The nanobody in these designs covers a patch of a DUF3297 family protein from a Pseudomonadota bacterium, made up of a short helix, several strands and the loops around them. The patch mixes hydrophobic side chains with polar and charged ones. All structures and effects on binding here are a prediction model's best guesses, not measurements.

Target sequence: MTDAPPDRLSVDPDSPFHDAKALERGVGVRFRGTEKNNVEEYCVSEGWVRLAVGNTLDRKGKQLTIKYSGPVEPYFKDA

Starting nanobody: QVQLVESGGGSVQAGGSLRLSCAASGTTLSKYVVGWFRQAPGKEREGVAALSKRAGILYYADSVKGRFTVSLDNAKNTVYLQMNSLKPEDTALYYCAANLRLTLPYYPEENFDYWGQGTQVTVSA

The predicted pose of the binder on its target:
Amino acid sequence: MTDAPPDRLSVDPDSPFHDAKALERGVGVRFRGTEKNNVEEYCVSEGWVRLAVGNTLDRKGKQLTIKYSGPVEPYFKDA
Amino acid sequence: QVQLVESGGGSVQAGGSLRLSCAASGTTLSKYVVGWFRQAPGKEREGVAALSKRAGILYYADSVKGRFTVSLDNAKNTVYLQMNSLKPEDTALYYCAANLRLTLPYYPEENFDYWGQGTQVTVSA
């Protein structure tokens, strides 16, 4: 009945946790109870998010991120 | 320096079609999340559609699903919004926007750093 996003999800197309069907539905993320708009990847069971910093890419074309530990609640925006 | 220029707006009767264009300079749009937003008089700006070729992602707002199509022409460095079956409720100033970041949520207005000036779409009954 309740439809929830995957336990772990990445926007990075090179990640094994990339899931285009989930991403195209629209996924919001609350981290420590606060909405975040800069999440590159999260894992609910391990309790962390990777937040993008700035608008620059590294030399491999990847976003710079910082990993923060804490409670993660992803949700589909169309639910 | 990234610059976005919209075109293709105009007036059309309900049920009609328009195609909006957003030509970019100073960068290659295929690296970006490209979004279309609209703002009707007296209302907040809302996301309409977004595309990321890099991530293989297409997003449409529920109010336009099945009627609007976003696409990217890499050769012309131009993103399009094909709008079919237009309704008076679609009347708004339409903006093209771009964001280099790939993040969740994918399409919120606050994630987009580059914006065009907007092109007016007016749909009469």
């Amino acid at each position: 009945m309740t439809d929830a996003p995957p336990d772990r999800l990445s926007v990075d197309p090179d990640s094994p946790f990339h899931d285009a069907k989930a991403l195209e539905r629209g996924v919001g993320v609350r981290f420590r109870g606060t909405e975040k708009n800069n999440v590159e990847e999260y894992c609910v069971s391990e309790g962390w998010v990777r937040l993008a910093v700035g608008n620059t890419l590294d030399r491999k074309g990847k976003q710079l991120t910082i990993k923060y530990s804490g409670p993660v609640e992803p949700y589909f925006k169309d639910a | 320096q990234v610059q976005l220029v919209e075109s293709g707006g105009g007036s059309v009767q309900a049920g009609g079609s328009l195609r909006l264009s957003c030509a970019a300079s100073g960068t290659t749009l295929s690296k970006y999340v490209v979004g279309w937003f609209r703002q009707a008089p007296g209302k907040e700006r809302e996301g309409v559609a977004a595309l990321s070729k890099r991530a293989g992602i297409l997003y449409y707002a529920d109010s336009v699903k099945g009627r609007f199509t976003v696409s990217l022409d890499n050769a012309k460095n131009t993103v399009y919004l094909q709008m079919n079956s237009l309704k008076p409720e679609d009347t708004a100033l339409y903006y093209c926007a771009a964001n280099l970041r790939l993040t969740l949520p994918y399409y919120p207005e606050e994630n987009f750093d580059y914006w065009g000036q907007g092109t007016q779409v007016t749909v009469s009954a």

Residues are numbered sequentially along each chain, without an antibody numbering scheme. Mutations are always in the nanobody, and each design is compared with the baseline, the best design up to that point.

## What do A55Q and T103I do?

Together they are predicted to diminish binding sharply. In the starting design, A55 in CDR2 hydrogen-bonds through its backbone to target H18, while T103 in CDR3 bonds to the backbone of target N37 and rests against N38 and V39. Glutamine adds bulk and isoleucine removes a hydroxyl. Either could matter, but the model finds no reliable pose to inspect.

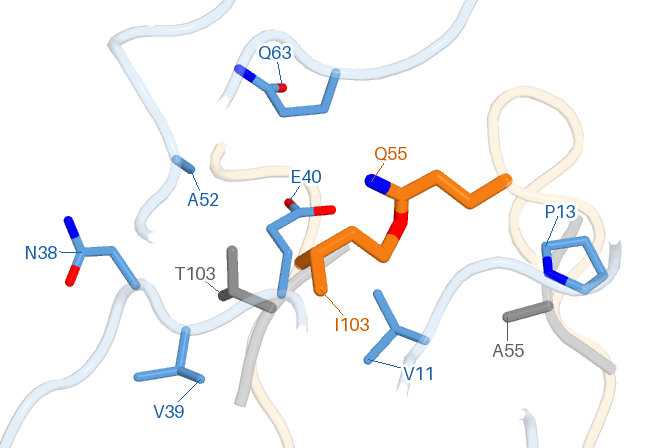
T103I and A55Q are shown with target V11, P13, N38, V39 and E40, with old side chains gray, new ones orange and target residues blue. Each close-up shows one of several predicted models, with close polar atoms joined by dashes; the text goes by what most predictions agree on, which may be fewer bonds.

## How do L58T and P108L fare?

This design is superior by the score and becomes the baseline. Position 58 in CDR2 keeps its backbone hydrogen bond to target E24, and position 108 in CDR3 has no lasting contact before or after. The changes appear nearby: nanobody Y59 gains target G26 and K77, Y106 bonds to the backbone of target L23, and P105 leaves target K77. The loops may be settling differently, through either mutation.

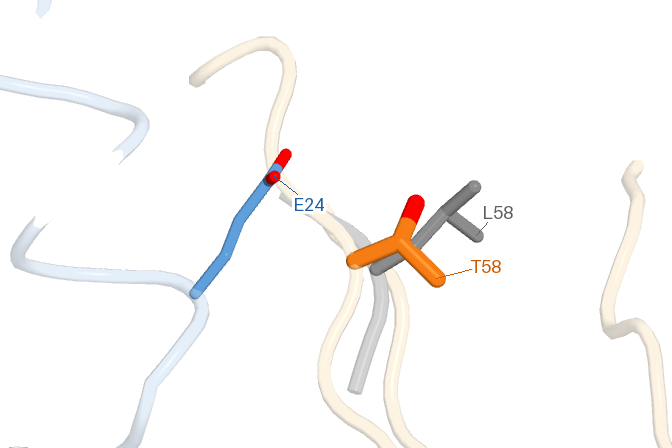
L58T is shown beside target E24.

## What happens with R101L?

Predicted binding falls steeply. The baseline's CDR3 arginine lies against target N55 and hydrogen-bonds to it, whereas with leucine no dependable pose emerges. This site probably needs arginine's reach and polar tip, which a shorter hydrocarbon cannot supply.

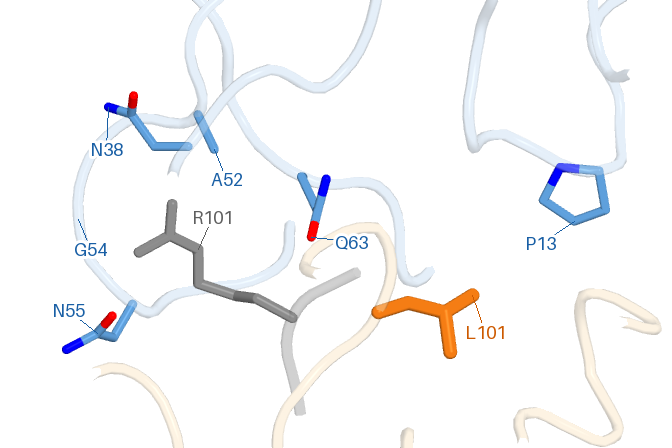
R101L, laid onto the earlier design's pose, is shown with target N38, A52, G54, N55 and Q63.

## And L100S with Y106F?

These CDR3 mutations are predicted to boost binding, and both carry forward. L100 rests on target L57, while the smaller serine only grazes target N55 and Q63. F106 still leans on target L23 but lacks tyrosine's hydrogen bond.

Meanwhile nanobody R101 gains a salt bridge to target E40, contact with A52 and a bond to the backbone of L64. That anchoring may outweigh the losses, which also include nanobody A55's bond to target H18 and Y59's contacts with target G26 and K77.

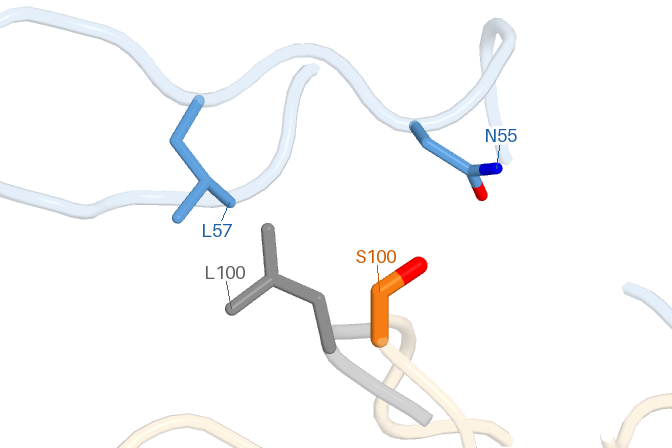
L100S is shown with target N55 and L57.

## Where do Y59R and L108T lead?

The result is far inferior by the score. Y59 in CDR2 only brushes target E24, whereas arginine lies along E24, R25 and G26 and bonds to the R25 backbone. However, T108 gives up leucine's contact with target N37, and nanobody R101 loses target E40, A52 and G54. The gains in CDR2 seem not to cover the losses in CDR3.

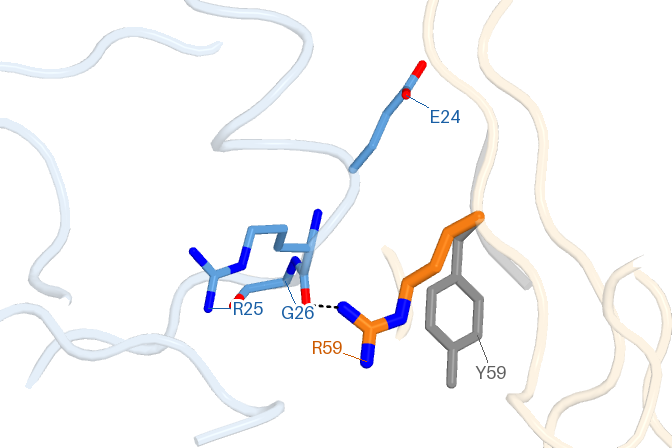
Y59R is shown with target E24, R25 and G26.

## What about A55K and L104I?

A large drop in binding is predicted. In the baseline, L104 in CDR3 nestles among target L9, V11, V29 and Y42 and pairs its backbone with V39, while A55 skims target V11, P13 and H18. The variant cannot be placed with confidence. Isoleucine's branch next to the backbone may fit poorly, or lysine may crowd its site.

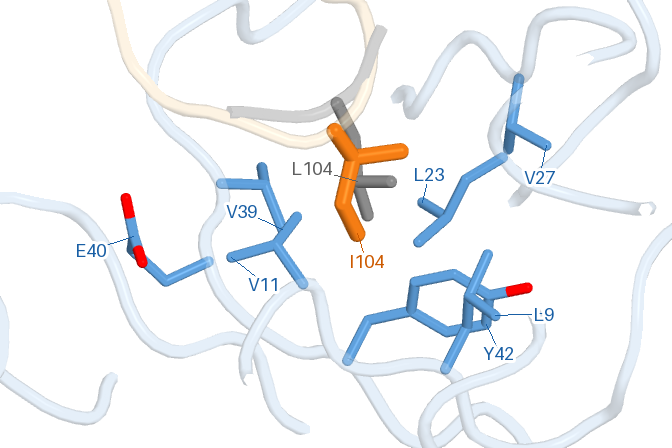
L104I is shown among target L9, V11, L23, V27, V39, E40 and Y42.

## Does T58S make a difference?

The score is essentially unchanged, and the baseline keeps threonine. Both residues bond to target E24 through their backbone, so threonine's extra methyl group appears to add little.

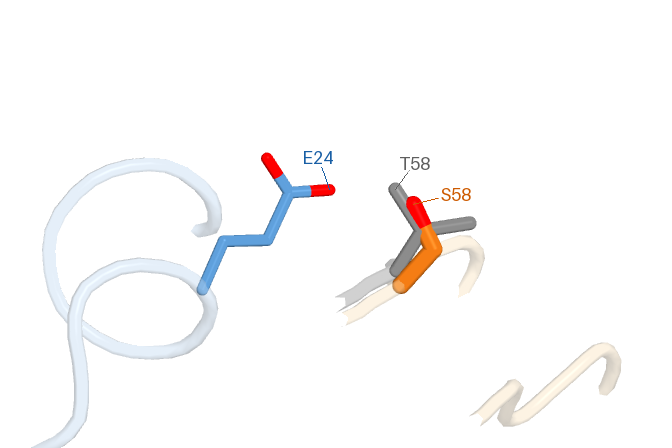
T58S is shown beside target E24.

## What does L102K do?

It is predicted to diminish binding greatly. L102 in CDR3 sits against target V11 and makes a backbone hydrogen bond to target Q63. Lysine leaves the model without a trustworthy pose, plausibly because it brings a charge to a hydrophobic contact.

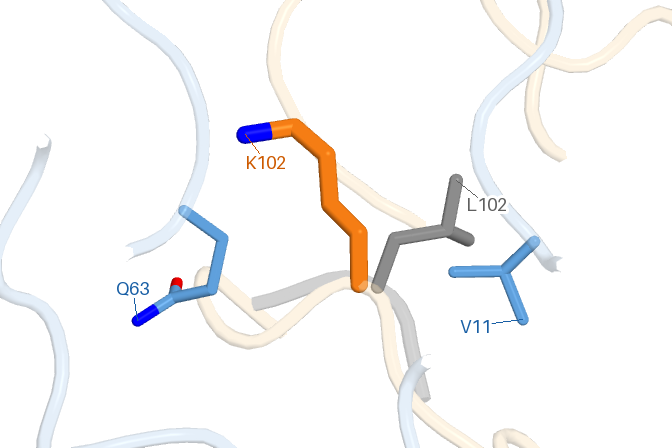
L102K is shown with target V11 and Q63.

## How do A55F, G56S, T58D and Y59F combine?

By the score, this reworked CDR2 is much inferior. F55 presses on target V11, D12 and P13, where alanine makes only glancing contact. S56 and F59 stay marginal, and D58 retains the backbone bond to target E24. But nanobody I57 loses target A20 and E24, and R101 loses its salt bridge. The large ring may displace the loop, though no mutation is tested separately.

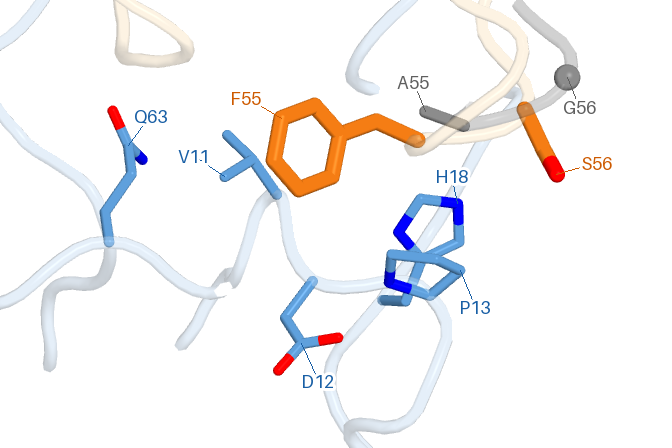
A55F and G56S are shown with target V11, D12, P13, H18 and Q63.

## And A55L with Y59V?

Expected binding drops a long way. Both positions go from faint to firmer contact, with L55 touching target V11 and bonding to H18 through its backbone, and V59 meeting target E24. Yet nanobody R101 trades target E40, A52 and G54 for hydrogen bonds to N37 and N55, apparently a poor exchange.

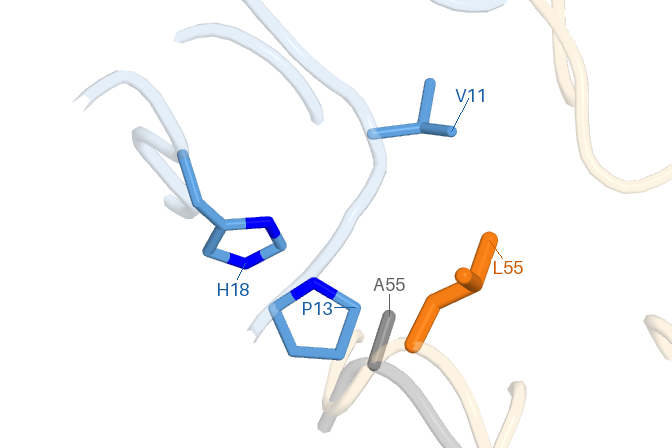
A55L is shown with target V11, P13 and H18.

## Does G56E matter?

Predicted binding holds about level, and the mutation is not kept. Glycine and glutamate alike hardly reach target E24, suggesting that this CDR2 side chain stays clear of the interface.

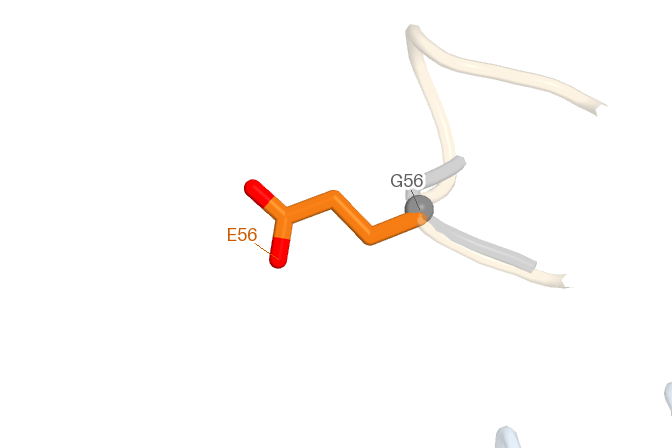
G56E is shown with no target residue close enough to draw.

## What comes of P105S?

It is predicted to boost binding and joins the baseline. Proline in CDR3 lies against target V27 and K77, whereas serine contacts target N37. Nanobody A55 regains its bond to target H18, and Y59 settles on target R25 and G26. In return, L104 loses target V29, F106 loses target L23, and Y107 loses a bond to the backbone of target R25. Removing proline's ring may free the loop to sit more favorably.

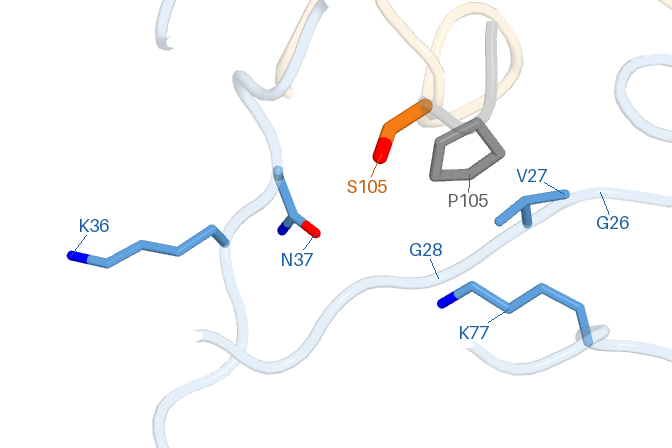
P105S is shown with target G26, V27, G28, K36, N37 and K77.

## What about K31R and N99A?

The score hardly moves, so the baseline stands. Neither position 31 in CDR1 nor position 99 in CDR3 touches the target consistently, before or after, which fits the lack of effect.

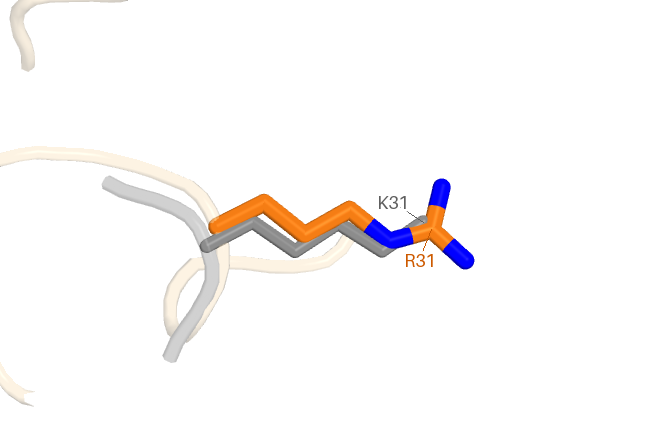
K31R is shown with no target residue near enough to draw.

## How do R54S, A55L, T58H and N111H fare?

This design is inferior by the score. In CDR2, S54 lacks arginine's hydrogen bond to target Q63 and H58 loses the backbone bond to target E24, although L55 adds contact with target V11. In CDR3, H111 preserves the bond to the backbone of target N37, but neighboring E110 loses its bond to that residue. The missing hydrogen bonds may together explain the decline.

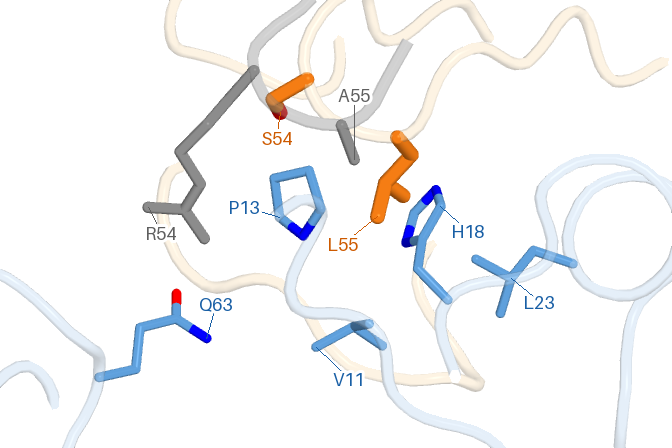
A55L and R54S are shown with target V11, P13, H18, L23 and Q63.

## What do L102P and S105T do?

They are predicted to diminish binding. Proline weakens the contact with target V11 and loses leucine's backbone bond to Q63. T105 bonds to the backbone of target N37, where serine simply touches the residue, but nanobody R101 loses target E40, A52 and its bond to G54. Proline may distort the backbone beside the arginine, though it is not tested alone.

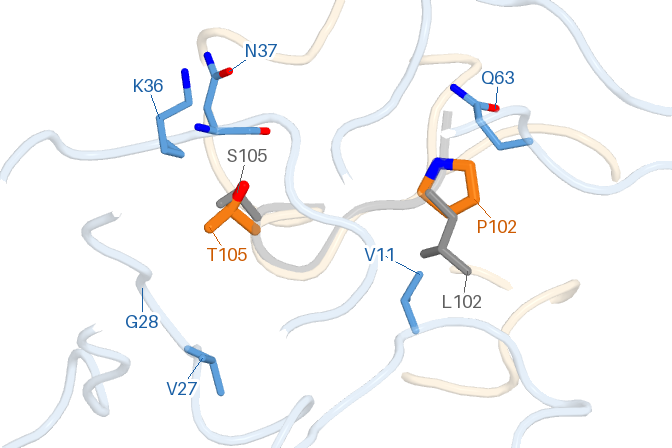
S105T and L102P are shown with target V11, V27, G28, K36, N37 and Q63.

## And E110Y with N111S?

The pair is inferior to the baseline by the score. Y110 in CDR3 reproduces glutamate's contact and hydrogen bond with target N37. The shorter S111, however, loses asparagine's bond to the N37 backbone, which is the likelier cost.

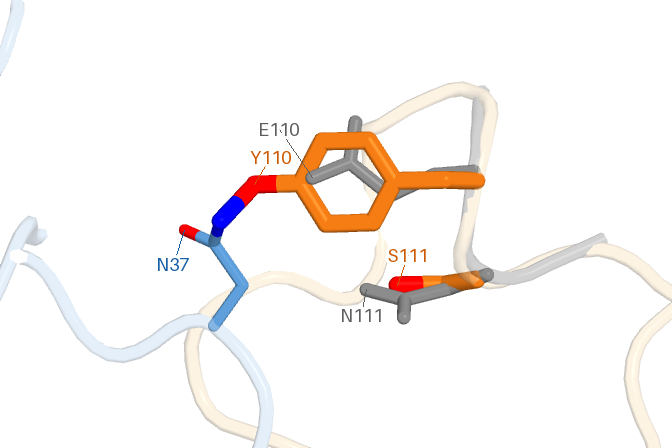
E110Y and N111S are shown beside target N37.

## Where do Y32L, R54K, N99A and F112Y lead?

They give a design that is superior by the score, and all four carry forward. Positions 32 in CDR1 and 99 and 112 in CDR3 make no persistent contact in either form, and K54 gives up arginine's bond to target Q63. In the nanobody framework, K65 gains a salt bridge to target D78, while D62 also approaches D78 despite their like charges. A small repositioning may help, but the mutated residues' own contacts do not explain the gain.

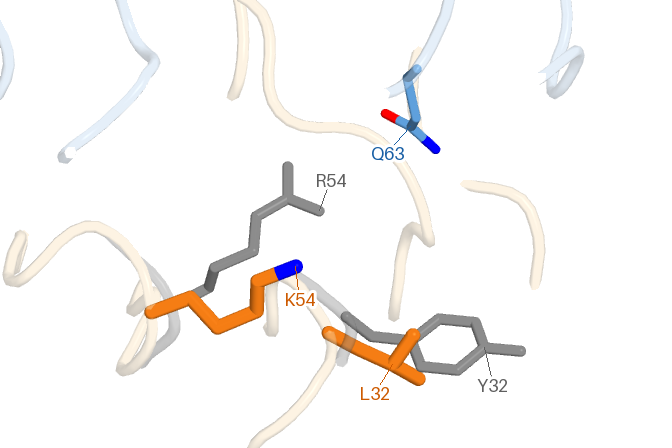
R54K and Y32L are shown with target Q63.

## What happens with Y59W, R101G, T103I and E110A?

Predicted binding is greatly diminished. Glycine erases R101's salt bridge to target E40, its bonds to the G54 and L64 backbones, and its contacts with A52 and Q63. I103 leaves target N38 and E40, A110 loses the bond to target N37, and W59 only skims target R25 and G26. The pose shifts as well. Losing the arginine is the leading suspect, given R101L, but all four may contribute.

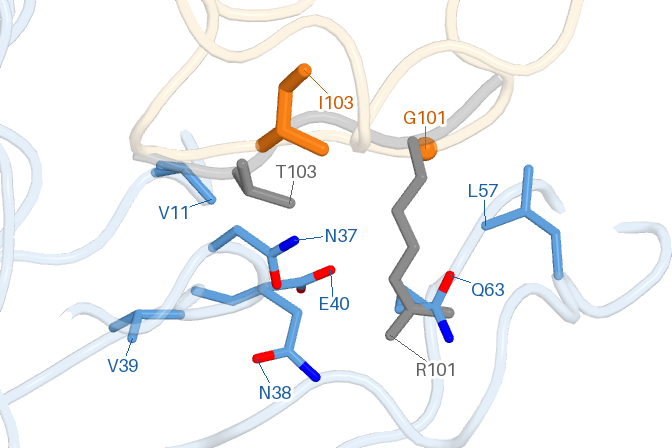
R101G and T103I are shown with target V11, N37, N38, V39, E40, L57 and Q63.

## What does this target want from a binder?

The best design carries Y32L, R54K, L58T, N99A, L100S, P105S, Y106F, P108L and F112Y. It is far superior to the start by the score, and its interface is confidently predicted.

Final nanobody: QVQLVESGGGSVQAGGSLRLSCAASGTTLSKLVVGWFRQAPGKEREGVAALSKKAGITYYADSVKGRFTVSLDNAKNTVYLQMNSLKPEDTALYYCAAASRLTLSFYLEENYDYWGQGTQVTVSA

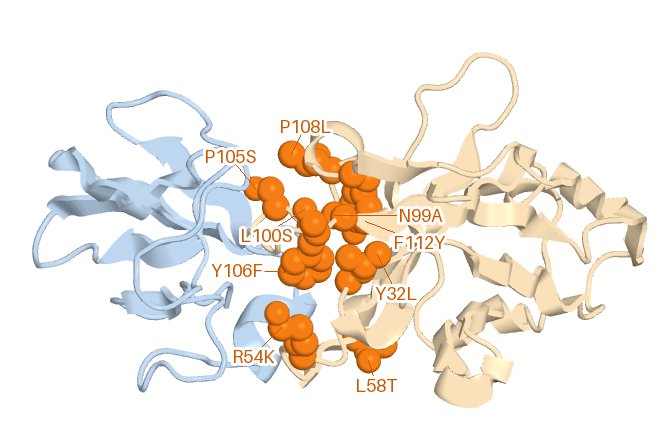
The final complex is shown with the target pale blue, the nanobody pale orange and side chains that differ from the start as orange spheres.

The predictions favor an interface carried mainly by CDR3. At nanobody position 101 they favor arginine, which reaches target E40 and the backbones of G54 and L64. They favor leucine at 102, against target V11, and at 104, among target L9, V11, V39 and Y42, although the alternative at 104 is tested only in company. Serine suits 105, and the best design also has small polar residues at 100 and 103. Its aromatic F106 and Y107 cover target L23, G26, V27 and K77, while E110 and N111 hydrogen-bond to target N37.

In CDR2, the favored arrangement has alanine at 55, I57 against the target's helix, Y59 over target R25 and G26, and threonine or serine at 58, whose backbone bonds to target E24. Position 56 tolerates glutamate.

The predictions argue against replacing R101 or putting lysine at 102. Larger residues at 55 also look risky, since every design with one is inferior, though each carries other mutations. Above all, added contacts elsewhere are not favored when they come at the expense of R101's hold on the target.